User: The target is an anti-sigma factor antagonist from Streptomycetaceae, and the binder is a nanobody.

Target: MTDDVRLSVGETSGPLAVARLDGELDMMSAPEVYVRATELLESHPHLVLDLSGVTFCDSTGFNVLLRLRRRVLEAEGWLALAAPPPKVGQLLALTGTEDVFAVYDSPAAAVAAHPGDDAGTTAAPRDTGRP

Starting nanobody: ELQLVESGGGLVQAGGSLTVSCAASGRTFSIDPLGWSRQAPGKERELVAGIYLNGVAAYADSVKGRFTISRDNAKNTLYLQMNSLKPEDTAMYYCAAEGIDILLLRIDPDGDYWGQGTQVTVSG

This is the structural model for those sequences.
């Protein structure tokens, strides 16, 4: 059964995948988005998630991003959010997580910023780029 | 992985106060939204309070003004201070670190980070 939410895989480059989320990220769509994204992480632990196509986001949908970040960190990967719409930006601010996520204006900017195989440890420099 | 242990439950008279706590091990709470749910006999589990990393909290109408949720990220501990307790607050209380929607006060059916619970019984 097809819903309005879609996670589409775009370019990949080794451990890095760029994926775009289209539609409403909410209680109804969040489980499928999470499953699809975690399946992608099995082969691409570095993920740029393009949010430019998100038309609605509630707190349940936003929690998917928090859960994905945890899964990415467990895989010693990297998660970037690209082009979040204003509602996602508001949720980042409300929850106090705006400095926790790597956020970029576009997927291209996120890909250009991708630091390689240890980006998940960038909260504090540890011999520059080591996990 | 993440392990949650609730404590502090017990028997208290109506109008009394009690604090329950939840300790985490395996990993830190750090960025997770956290919450307390409860389940009374014959009822579905309900989220009664939640708190974000920055301390912004939400409460179910049934406990608003009487319960206070707080978190100590350095100690990896979540608290629920319960004042003016009523017999209808009698329930098993569970903490959660994933699978909750704090703003809608809902439990995500795909969530799986719950402890064993601590019993709170309010008499009188």
């Amino acid at each position: 059964m097809t819903d309005d939410v879609r996670l589409s895989v775009g370019e990949t480059s080794g451990p890095l995948a760029v994926a775009r989320l289209d539609g409403e990220l909410d209680m109804m769509s969040a489980p499928e988005v999470y499953v699809r994204a975690t399946e992608l992480l099995e082969s691409h632990p570095h993920l740029v998630l393009d949010l430019s196509g998100v038309t609605f986001c509630d707190s349940t949908g936003f929690n998917v991003l928090l859960r994905l970040r945890r899964r990415v960190l467990e895989a010693e990967g990297w998660l970037a959010l690209a082009a979040p719409p204003p509602k996602v930006g508001q949720l980042l601010a409300l929850t106090g997580t705006e400095d926790v996520f790597a956020v970029y204006d576009s997927p291209a900017a996120a890909v250009a910023a991708h630091p390689g195989d240890d980006a998940g440890t960038t909260a504090a420099p540890r011999d520059t780029g080591r996990p | 992985e993440l392990q949650l242990v609730e404590s502090g439950g017990g028997l208290v008279q109506a109008g009394g106060s009690l604090t329950v706590s939840c300790a985490a091990s395996g990993r830190t709470f750090s960025i997770d939204p956290l919450g307390w749910s409860r389940q009374a006999p014959g009822k579905e589990r309900e989220l009664v309070a939640g708190i974000y990393l920055n301390g912004v909290a939400a409460y179910a109408d049934s406990v608003k003004g009487r319960f206070t949720i707080s978190r100590d990220n350095a100690k990896n501990t979540l608290y629920l201070q319960m004042n003016s307790l009523k017999p209808e607050d009698t329930a098993m209380y569970y903490c959660a670190a994933e699978g909750i929607d704090i703003l809608l006060l809902r439990i995500d059916p795909d969530g799986d980070y719950w402890g064993q619970g601590t019993q709170v019984t309010v008499s009188g």

Where do they meet?

Model: On a mostly helical surface, with polar S59, T60 and N63, positive R67, R69 and R70, and a more hydrophobic patch around L66, L94 and V100. All structures and binding outcomes here are computed, not measured. Numbering is sequential along each chain rather than by an antibody scheme.

User: Each round edits the best nanobody so far, the parent sequence. Its CDR3 Y113 rests against target R70 and hydrogen-bonds to it. Would Y113F outcompete the parent?

Model: Plausibly not; they are predicted to be evenly matched. F113 loses steady contact, while binder R27 and D32 gain salt bridges to target E74 and R70, which may compensate. The parent stays.

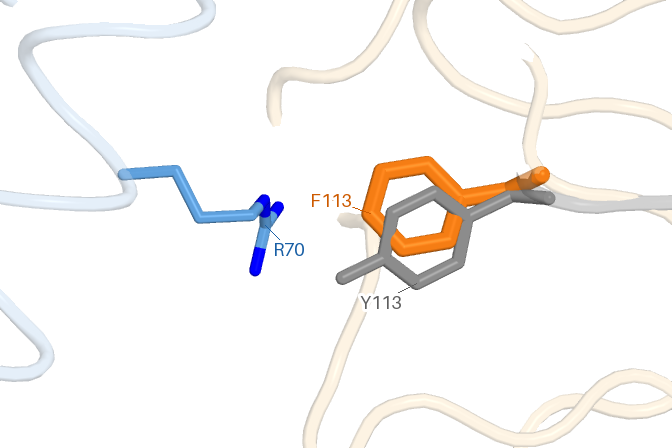
Y113F beside target R70, with the old side chain gray, the new one orange and target residues blue. These views use one predicted model apiece and draw its polar contacts as dashes; the description keeps to bonds found in a majority of the models.

User: In CDR3, E98 forms salt bridges with target R67 and R70, and D101 hydrogen-bonds to target S59 and T60. Does E98D with D101N bind more tightly?

Model: No, about as tightly in the prediction, so neither edit is kept. D98 retains the R67 bridge and N101 a bond to T60. Removing the negative charge near target D58 may offset the lost contacts.

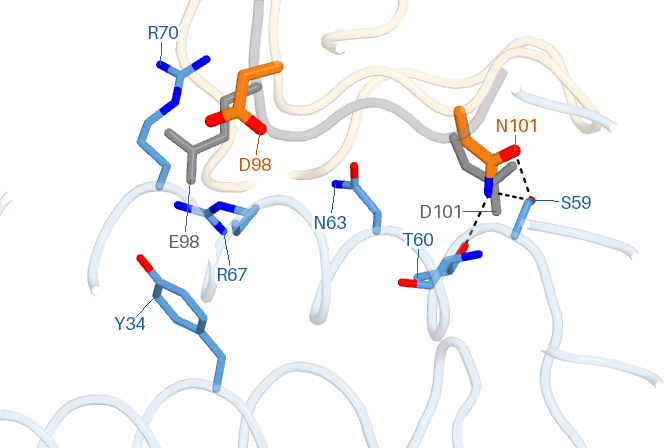
E98D and D101N with target S59, T60, N63, R67 and R70.

User: CDR2 Y52 lies against target T95. What does Y52H do to affinity, together with D101Y at the S59 and T60 contact?

Model: It lowers predicted affinity, and the parent stands. No reliable binding arrangement emerges. Tyrosine may be too bulky at 101, but either edit could be responsible.

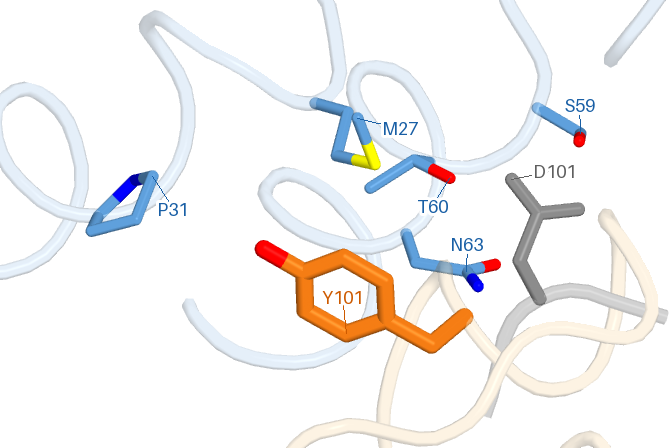
D101Y laid onto the parent's pose, near target M27, S59, T60 and N63.

User: CDR1 I31 touches target R69 and V100. If I introduce I31V and shorten the arginine-pairing glutamate with E98D, does binding go down?

Model: No, it is predicted to go up, and both edits enter the parent sequence. V31 keeps the same partners, D98 leans on R70 without the salt bridges, and binder L103 leaves target L94. These contacts don't explain the gain, and neither edit can take sole credit.

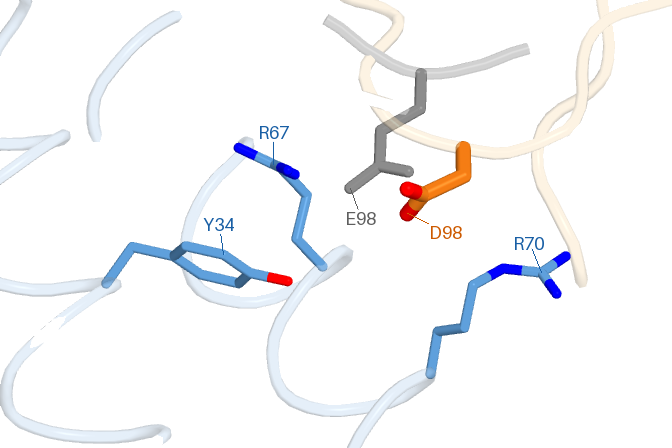
E98D with target Y34, R67 and R70.

User: CDR2 L53 only grazes target T95, G96 and V100. Would L53V outcompete this parent?

Model: Yes, it is expected to, and V53 is carried forward. It settles against G96, and binder L103 regains target L94, though binder V31 loses target R69. A side chain that branches near the backbone may fit better here.

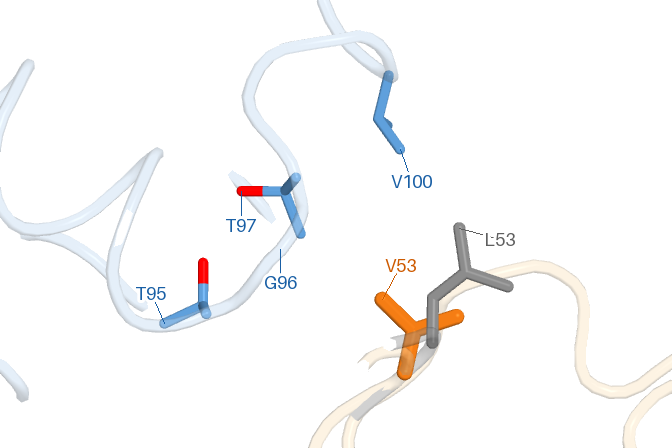
L53V with target T95, G96, T97 and V100.

User: Binder D101 hydrogen-bonds to target S59 and T60, including the T60 backbone. Does D101S bind more tightly?

Model: No, far less tightly by prediction, so D101 stays. The variant cannot be placed on the target with confidence. Serine is probably too short to reproduce those bonds.

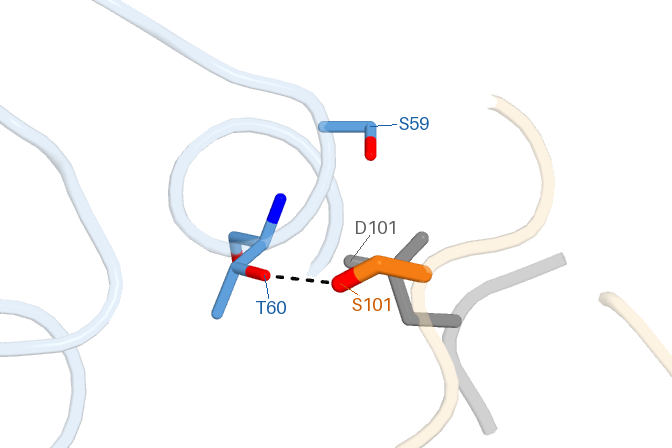
D101S with target S59 and T60.

User: CDR1 P33 sits against target L66, and binder V53 against target G96. What do P33M and V53I do to affinity?

Model: They raise computed affinity, and both join the parent. The pose shifts: M33 reaches target N63 as well as L66, while I53 only brushes the target. Binder D32 and Y52 also meet L66, and D32 forms a salt bridge with target R69, although binder V31 loses target V100. Fuller burial of L66 may be the benefit, but the edits' effects cannot be separated.

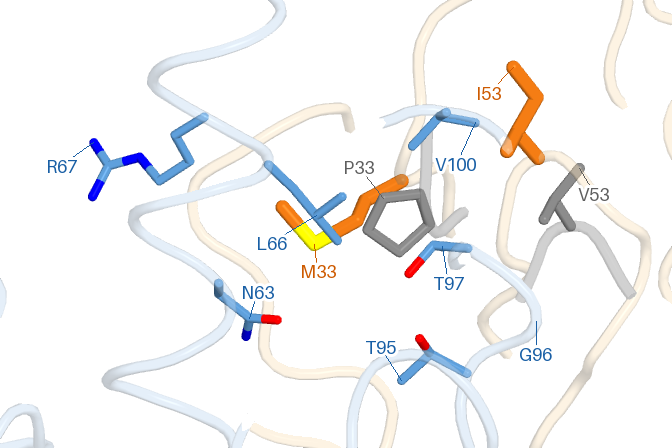
P33M and V53I with target N63, L66, G96, T97 and V100.

User: CDR1 F29 skims target L73 and E74, and CDR3 D108 hardly reaches target R67. If I introduce F29Y and D108R, does binding drop?

Model: No, modelled binding holds steady, and the parent is unchanged. Y29 lies against target R70 and L73, and binder D110 pairs with R67. However, R108 brings a positive charge near R67, perhaps cancelling those gains.

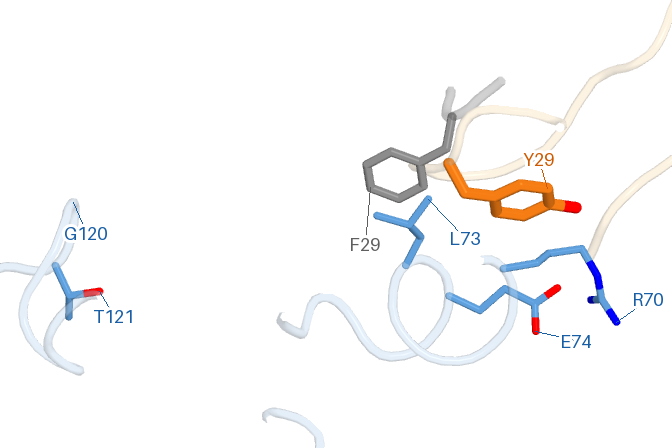
F29Y with target R70, L73 and E74.

User: Binder V31 now has no lasting contact. Would reverting it with V31I outcompete the parent?

Model: Plausibly not; the prediction puts them level, and V31 stays. I31 finds no steady partner either, suggesting that the extra carbon matters little in this pose.

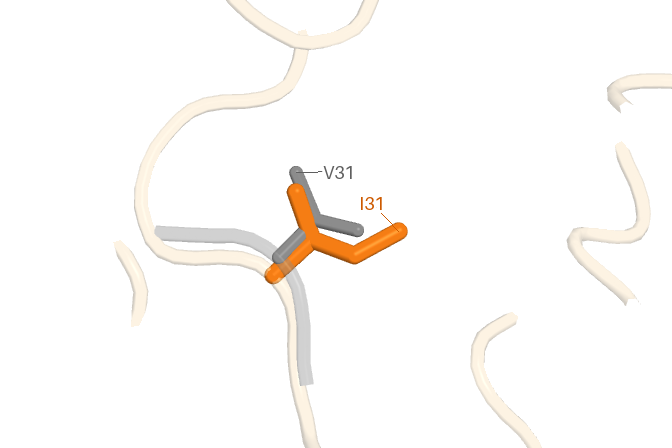
V31I, with no target residue close enough to draw.

User: Binder D32 touches target L66 and pairs with R69, while binder D101 holds target S59 and T60. Does D32N with D101N bind more tightly?

Model: No, predicted binding is far weaker, and the pair is dropped. Both asparagines make only glancing contact. An amide keeps aspartate's shape but not its charge, so losing the R69 salt bridge is a plausible cause, though this round alone cannot assign it.

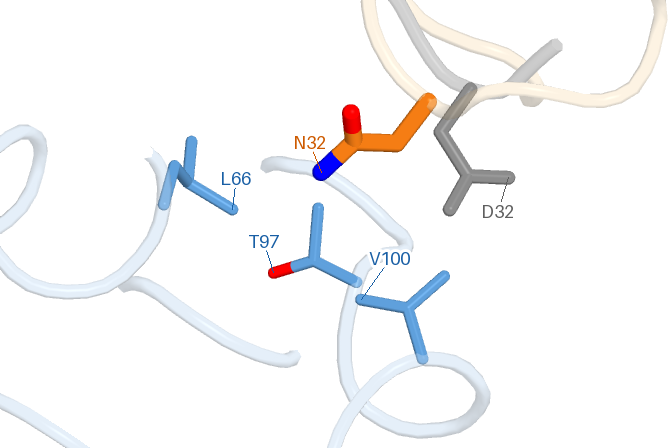
D32N with target L66, T97 and V100, the old binder laid onto the new pose.

User: CDR1 R27 hydrogen-bonds to the backbone of target E74, and binder Y52 covers target L66, T95 and T97. What do R27K and Y52I do to affinity?

Model: They lower it sharply in the prediction, so neither is kept. There is no dependable pose to inspect. Isoleucine may fail to span the patch that the ring covers, but R27K could contribute too.

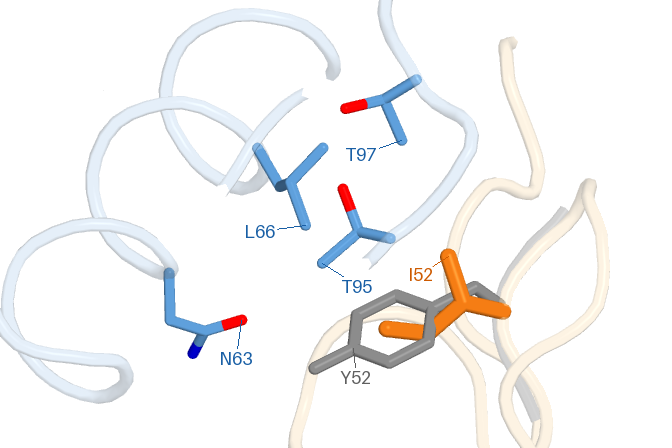
Y52I with target N63, L66, T95 and T97.

User: CDR3 L103 nestles against target S59 and L94. If I introduce L103Y, does binding go down?

Model: Yes, computed binding drops steeply, and L103 stays. Y103 scarcely meets the target, and binder M33, Y52 and V56 lose target L66, T97 and T95, respectively. The larger ring probably fits poorly and disturbs the surrounding interface.

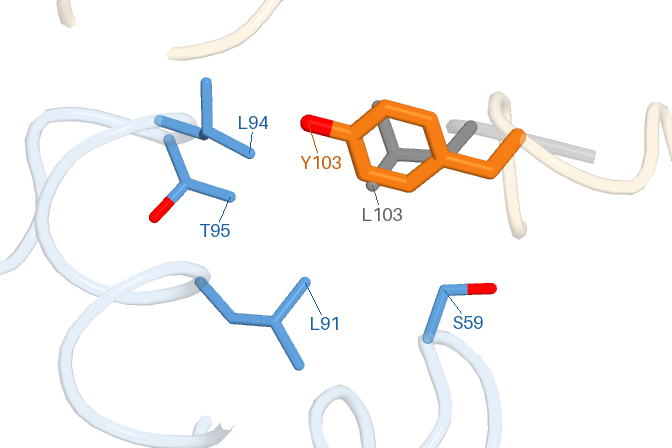
L103Y with target S59, L91, L94 and T95.

User: Would D101N alone, at the hydrogen bonds to target S59 and T60, outcompete the parent?

Model: Plausibly not; they look evenly matched in the prediction, and D101 remains. N101 keeps a bond to T60, so reach and hydrogen bonding seem to matter more here than charge. This also points to D32N, alone or in combination, as the trouble in the double-asparagine variant.

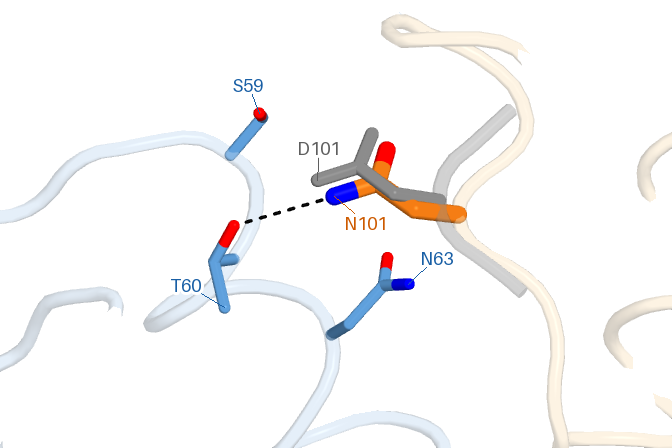
D101N with target S59, T60 and N63.

User: Binder D32 pairs with target R69, and binder M33 lies across target N63 and L66. Does D32N with M33Q bind more tightly?

Model: No, it is predicted to bind far less tightly, and the parent stands. Q33 hydrogen-bonds to N63 but leaves L66, while N32 merely brushes target R70. Losing both the charge pair and the hydrophobic cover could explain it, in unknown proportions.

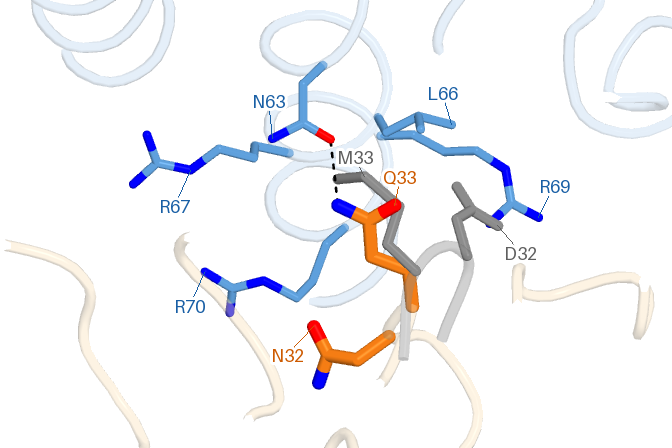
D32N and M33Q with target N63, L66, R67, R69 and R70.

User: CDR2 V56 rests on target T95. What does V56T do to affinity?

Model: It lowers modelled affinity, so V56 stays. T56 and binder N54 hydrogen-bond to the backbone of target L94, but N54 loses its bond to target G96 and binder Y52 leaves target T97. The hydroxyl may draw the loop into a poorer arrangement, and new hydrogen bonds need not repay the cost of shedding water.

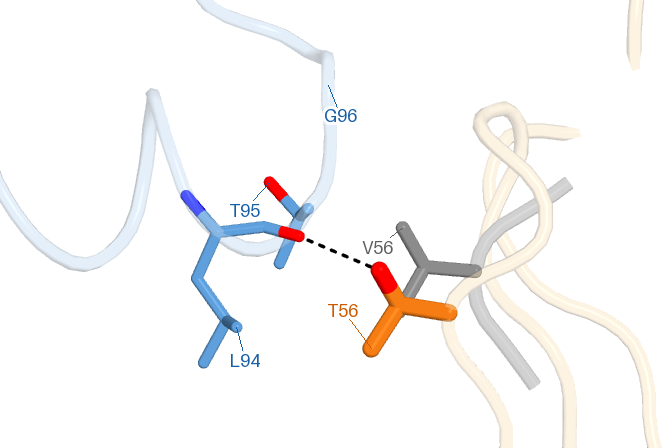
V56T with target L94, T95 and G96.

User: Which design comes out best overall?

Model: The one carrying I31V, P33M, L53I (by way of valine) and E98D. It is predicted to bind far better than the start, with moderate confidence in its interface.

Final nanobody: ELQLVESGGGLVQAGGSLTVSCAASGRTFSVDMLGWSRQAPGKERELVAGIYINGVAAYADSVKGRFTISRDNAKNTLYLQMNSLKPEDTAMYYCAADGIDILLLRIDPDGDYWGQGTQVTVSG

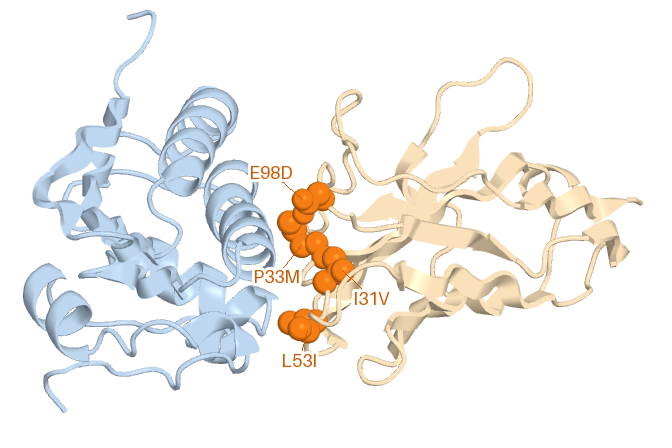
The final complex, with the target pale blue, the binder pale orange and side chains that differ from the start as orange spheres.

User: What does this target want from a binder?

Model: The predictions favor hydrophobic cover for target L66 and its neighbors, supplied here by methionine at binder position 33 and tyrosine at 52, though neither position is edited alone. They also favor aliphatic side chains of modest size, with binder L103 against target L94 and binder V56 against target T95.

Around that patch, they favor acidic residues at binder 32 and 98, facing target R69 and the R67 and R70 pair, and aspartate or asparagine at 101 to reach target T60. Binder R27, N54 and I100 add hydrogen bonds involving backbone atoms, to target E74, G96 and N63. Binder 31 tolerates valine or isoleucine, and the Y113 hydroxyl looks dispensable in the starting design.

The predictions argue against serine at 101, tyrosine at 103 and threonine at 56. With less certainty, because the evidence comes from paired edits, they also discourage neutralizing D32 or replacing Y52.